Client: Which surface of the target does this antibody Fv cover? The target is a helix-turn-helix transcriptional regulator from Enterococcus cecorum, possibly just one domain of it.

Target sequence: MNGYQKLKELRESKGLSIEEMAKLLGRTPKTYKRIEDGITLITGYNFLKRIKENFPDFDMNELYKS

Starting Fv: VH: QVQLKESGPGILQPSQTLSLTCSFSGFSLSYGFGGNSWIRQPSGKGLEWLAHIEYEDEKSYNPSLKSRLKISKDTSNNQVFLKITSVDTADTATYYCVQGFGKYWGQGTSVTVSS VL: DIVLTQSPGSLAVSLGQRATISCRASESLLFFDLNNFHWYQQKPGQPPKLLIYRASFRASGIPDRFSGSGSRTDFTLTINPVEADDVATYYCQQDLENTYTFGAGTKLEIK

Consultant: Numbering each chain sequentially, VH covers the target from Arg27 and Arg34 to Leu41 and Asn46, while VL covers Tyr45, Lys49, Lys52 and the stretch from Met60 to Lys65. All structures and outcomes here are computed predictions, not measurements.

Client: What does VL R54Q do? That arginine lies against the target's Tyr64 and hydrogen-bonds to it.

Consultant: It is predicted to weaken binding, so the start remains the working design. The mutant has no reliable pose, which leaves any explanation uncertain, but glutamine may be a poorer partner for the tyrosine ring.

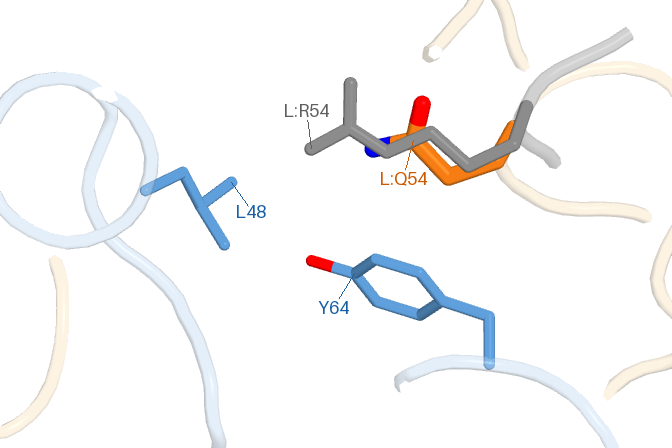
VL R54Q near Leu48 and Tyr64, with the old side chain gray, the new one orange and target residues blue. Dashes in these pictures mark polar contacts in a single prediction; the text follows the consensus of the predictions, so the two can differ.

Client: And VH F33I, where the phenylalanine rests on the target's Leu41?

Consultant: This is predicted to strengthen binding greatly, and it enters the working design. Ile33 reaches the target's Ile35 and Phe47, while VH Phe101 and Lys103 take over Leu41. The compact, branched side chain probably fits a hydrophobic recess that the ring cannot.

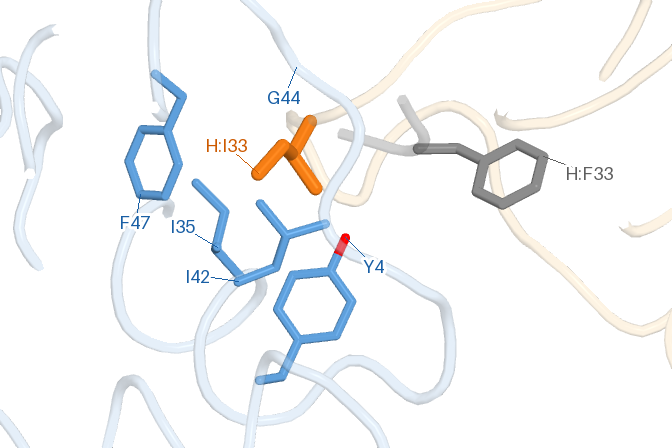
VH F33I with the target's Tyr4, Ile35 and Phe47, the old binder overlaid on the new pose.

Client: How about VL F31Y with VL L34T? Phe31 touches the target's Tyr45, and Leu34 touches Met60, Asn61 and Tyr64.

Consultant: The pair is predicted to weaken binding sharply and is dropped. Tyr31 still meets Tyr45, but Thr34 retains only Tyr64. Lost hydrophobic coverage is plausible, though the two edits cannot be judged separately.

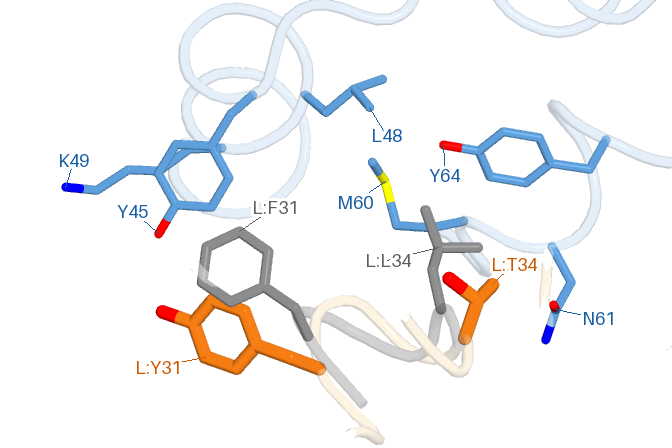
VL F31Y and L34T beside the target's Tyr45, Met60, Asn61 and Tyr64.

Client: VH Gly34 only grazes the target's Thr43 and Gly44. What happens with G34E?

Consultant: Predicted binding weakens, so glycine stays. Glu34 hydrogen-bonds to the target's Thr40 and the Leu41 backbone, while VH Phe27 loses Thr40. The new bonds may not repay the cost of taking a charge out of water.

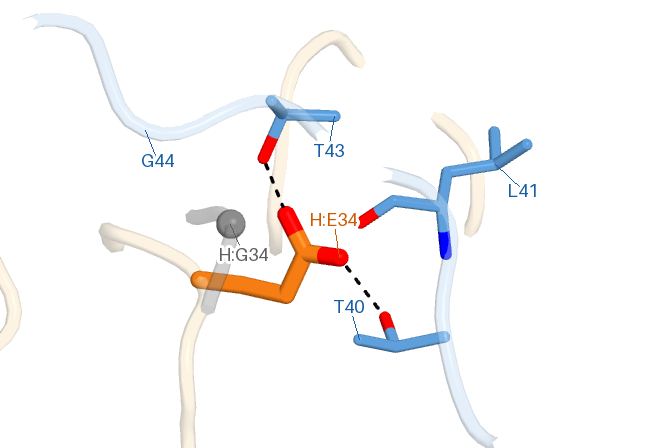
VH G34E among the target's Thr40, Leu41, Thr43 and Gly44.

Client: VL Asn36 just brushes the target's Tyr45. What about N36F?

Consultant: The mutant is predicted to strengthen binding by a wide margin and becomes the working design. Phe36 settles against Tyr45 and Leu48, and VL Phe32 replaces Phe31 on Tyr45. The ring probably covers a hydrophobic patch that the small amide leaves open.

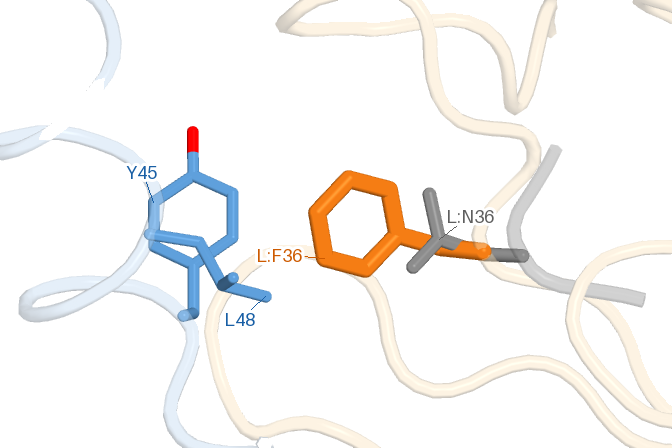
VL N36F beside the target's Tyr45 and Leu48.

Client: Suppose VH Y55R comes with VH F101W. Tyr55 skims the target's Arg27 and Thr31, and Phe101 lies on Leu41 and Thr43.

Consultant: Together they are predicted to weaken binding severely, and neither is kept. Trp101 adds a contact with Tyr64, but Arg55 puts positive charge near Arg27, and neighbouring VH contacts disappear. Repulsion, added bulk or both could be responsible.

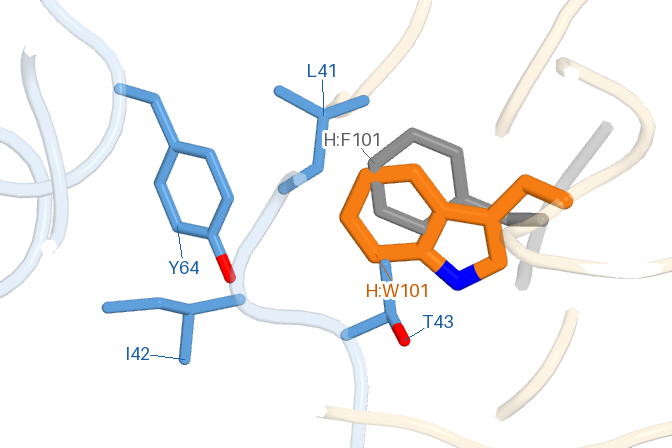
VH F101W with the target's Leu41, Thr43 and Tyr64.

Client: What about VL Y53D? This framework tyrosine touches the target's Leu41 and Tyr64 and hydrogen-bonds to the Tyr64 backbone.

Consultant: It is predicted to weaken binding substantially, so tyrosine stays. Asp53 still touches Tyr64 but loses Leu41 and the hydrogen bond, and VH Ile33 slips off the target's Tyr4 and Ile35. A short, charged side chain seems unable to span this site.

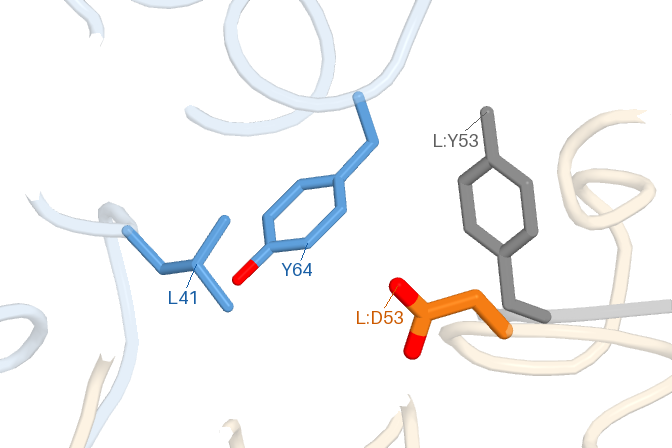
VL Y53D near the target's Leu41 and Tyr64.

Client: And VL F32L with VL F36I? Phe32 meets the target's Tyr45, Lys49 and Lys52, while Phe36 meets Tyr45 and Leu48.

Consultant: Predicted binding weakens greatly, and both rings stay. Leu32 trades Tyr45 for Leu48, and Ile36 makes no consistent contact. Hydrophobicity alone appears insufficient around Tyr45, although the share of each edit is unknown.

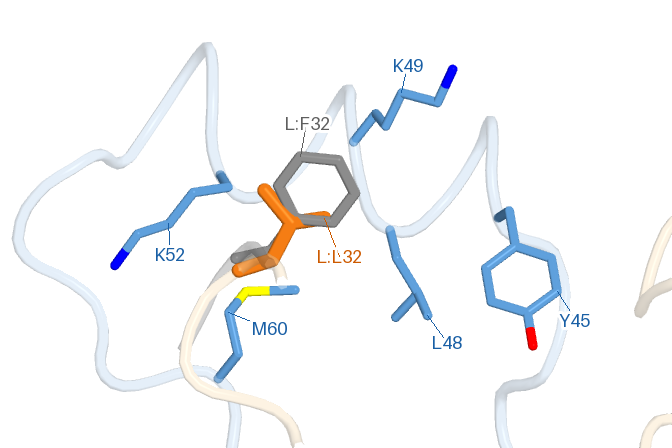
VL F32L with the target's Tyr45, Leu48, Lys49 and Lys52.

Client: The backbone of VH Gly32 hydrogen-bonds to the target's Arg27. How does G32D fare?

Consultant: It is predicted to weaken binding and is set aside. Asp32 only brushes Thr31 and Thr40. The Arg27 bond goes, as does the one from VH Ser30 to the target's Arg34, suggesting that the loop's shape depends on glycine.

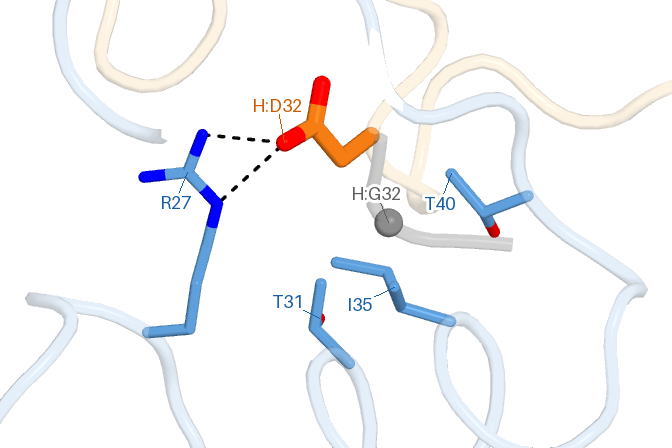
VH G32D near the target's Arg27, Thr31 and Thr40.

Client: What if VL Phe32, against the target's Tyr45, Lys49 and Lys52, changes alone, as F32H?

Consultant: That is predicted to weaken binding, leaving the working design unchanged. His32 keeps only Lys52, and VH contacts rearrange. Like leucine, histidine misses Tyr45, so phenylalanine's larger nonpolar ring probably matters.

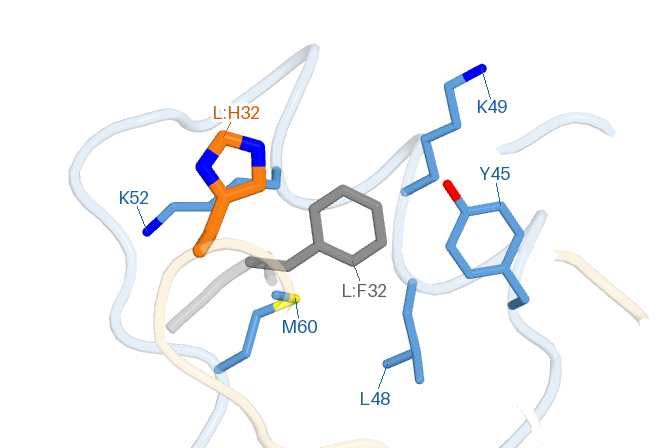
VL F32H with the target's Tyr45, Lys49 and Lys52.

Client: And VL Y53W, replacing the tyrosine that links the target's Leu41 and Tyr64?

Consultant: Tryptophan is predicted to weaken binding and is not adopted. It touches only Tyr64, the backbone hydrogen bond is gone, and the pose shifts. Taken with aspartate, this suggests the site favors tyrosine's particular shape and hydroxyl.

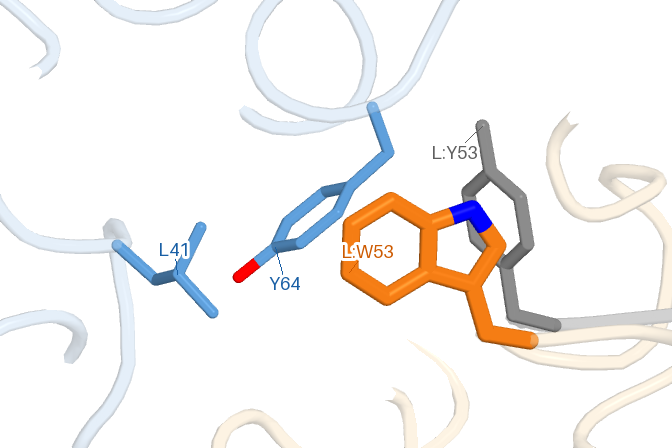
VL Y53W near the target's Leu41 and Tyr64.

Client: VL Phe57 lies along the target's Tyr64 and Lys65. What does F57M do?

Consultant: Predicted binding is essentially unchanged, and the working design keeps phenylalanine. Met57 touches the same residues, so a flexible nonpolar side chain apparently serves about as well here.

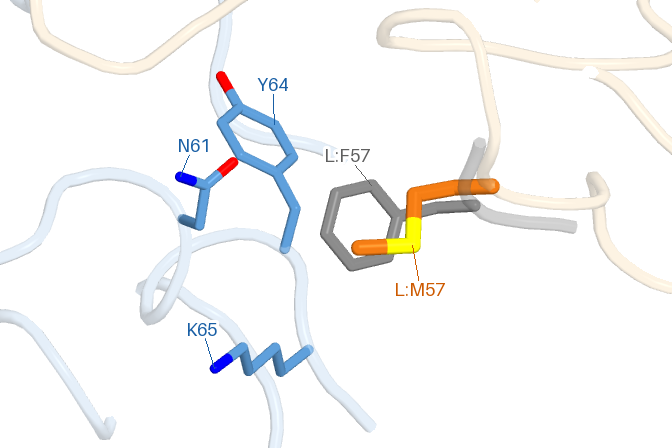
VL F57M beside the target's Tyr64 and Lys65.

Client: How about VH E54R with VL D33N? Glu54 hardly reaches the target's Gly44. Asp33 forms a salt bridge with Lys52, makes backbone hydrogen bonds with Met60 and Asn61, and sits near the like-charged Asp59.

Consultant: This mutant is predicted to weaken binding drastically and is discarded. It has no dependable pose, so contacts cannot explain the result. Both edits make the binder more positive against a surface rich in lysine and arginine, which may contribute.

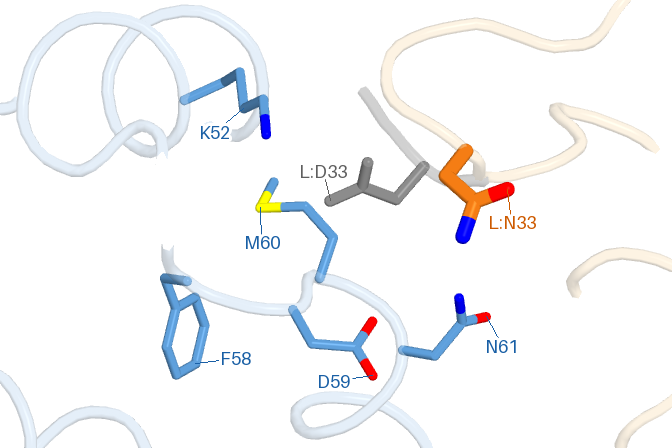
VL D33N with the target's Lys52, Asp59, Met60 and Asn61.

Client: And VL D33E alone, at that same aspartate facing the target's Lys52?

Consultant: It makes little difference to predicted binding, so aspartate stays. Glu33 preserves the salt bridge and backbone hydrogen bonds, and remains near Asp59. Either length of acidic side chain seems to fit.

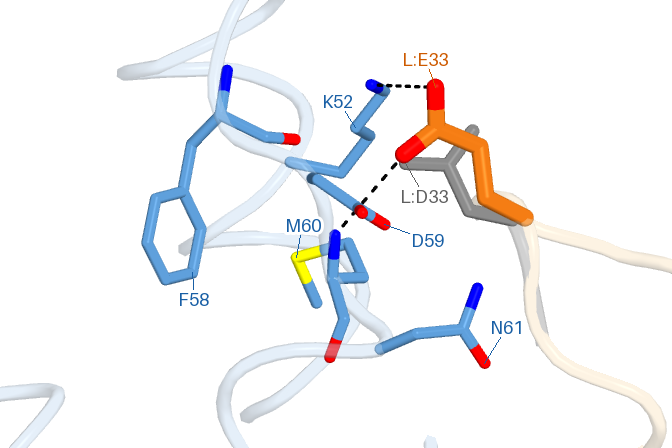
VL D33E with the target's Lys52, Asp59, Met60 and Asn61.

Client: VL Leu96 leans on the target's Tyr45. What about L96K?

Consultant: Lysine is predicted to weaken binding and is not carried forward. It scarcely reaches Tyr45, and several VH contacts fall away. A charged, flexible side chain is probably a poor match for this nonpolar contact.

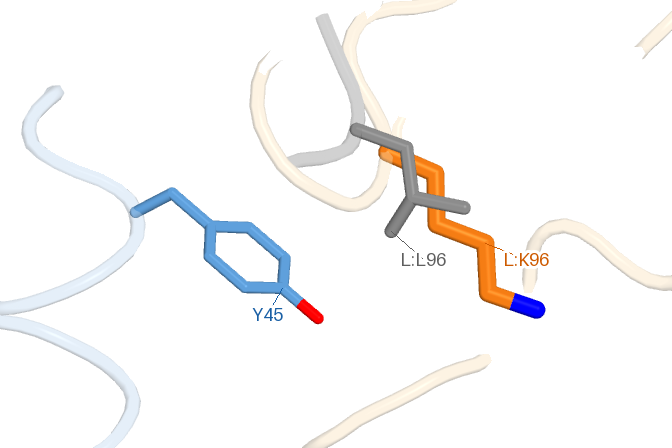
VL L96K beside the target's Tyr45.

Client: And VH K103E with VL L96V? Lys103 touches the target's Leu41, and Leu96 touches Tyr45.

Consultant: The combination is predicted to strengthen binding, and both edits join the working design. Glu103 contacts Thr40 and Leu41 and hydrogen-bonds to the Leu41 backbone, while Val96 holds on to Tyr45. The new bond may help, but neither edit can be credited alone.

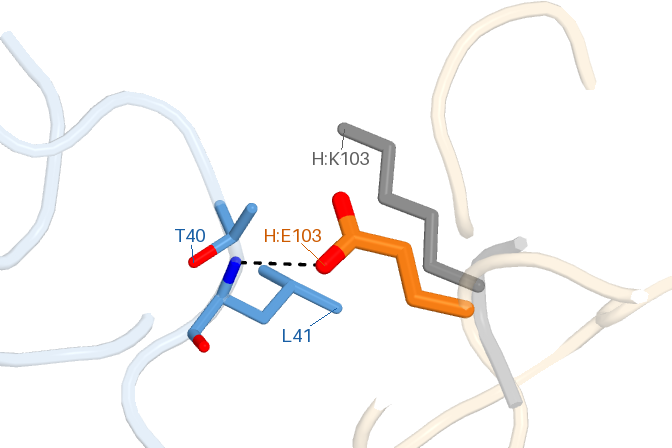
VH K103E beside the target's Thr40 and Leu41.

Client: Which design comes out best overall?

Consultant: The one carrying VH F33I and K103E with VL N36F and L96V. It is predicted to bind far more strongly than the start, with a confidently modelled interface.

Final Fv: VH: QVQLKESGPGILQPSQTLSLTCSFSGFSLSYGIGGNSWIRQPSGKGLEWLAHIEYEDEKSYNPSLKSRLKISKDTSNNQVFLKITSVDTADTATYYCVQGFGEYWGQGTSVTVSS VL: DIVLTQSPGSLAVSLGQRATISCRASESLLFFDLNFFHWYQQKPGQPPKLLIYRASFRASGIPDRFSGSGSRTDFTLTINPVEADDVATYYCQQDVENTYTFGAGTKLEIK

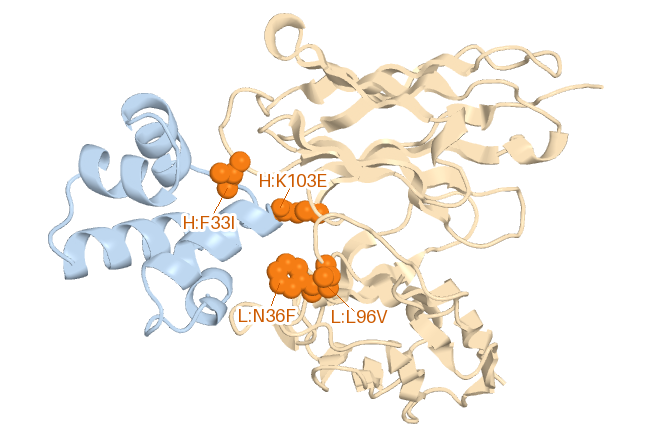
The final complex, target pale blue and binder pale orange, with side chains that differ from the start as orange spheres.

Client: So what does this target want from a binder?

Consultant: The predictions favor well-fitted hydrophobic side chains above all: isoleucine at VH 33 for the target's Tyr4, Ile35 and Phe47, and phenylalanines at VL 32 and 36 around Tyr45 and Leu48, supported by a nonpolar VL 96. The target's Tyr64 is best served by VL Tyr53 and Arg54, with Leu34 alongside and phenylalanine or methionine at VL 57.

The favored design also places acids where they have partners: VL 33 at the target's Lys52, VH 56 at Arg27 and VH 103 at the Leu41 backbone. The predictions argue against acids replacing the glycines at VH 32 and 34, against charges at VL 53 and 96, and against trading away the rings that meet Tyr45 at VL 32 and 36. More tentatively, since those edits come in pairs, they discourage new arginines at VH 54 and 55.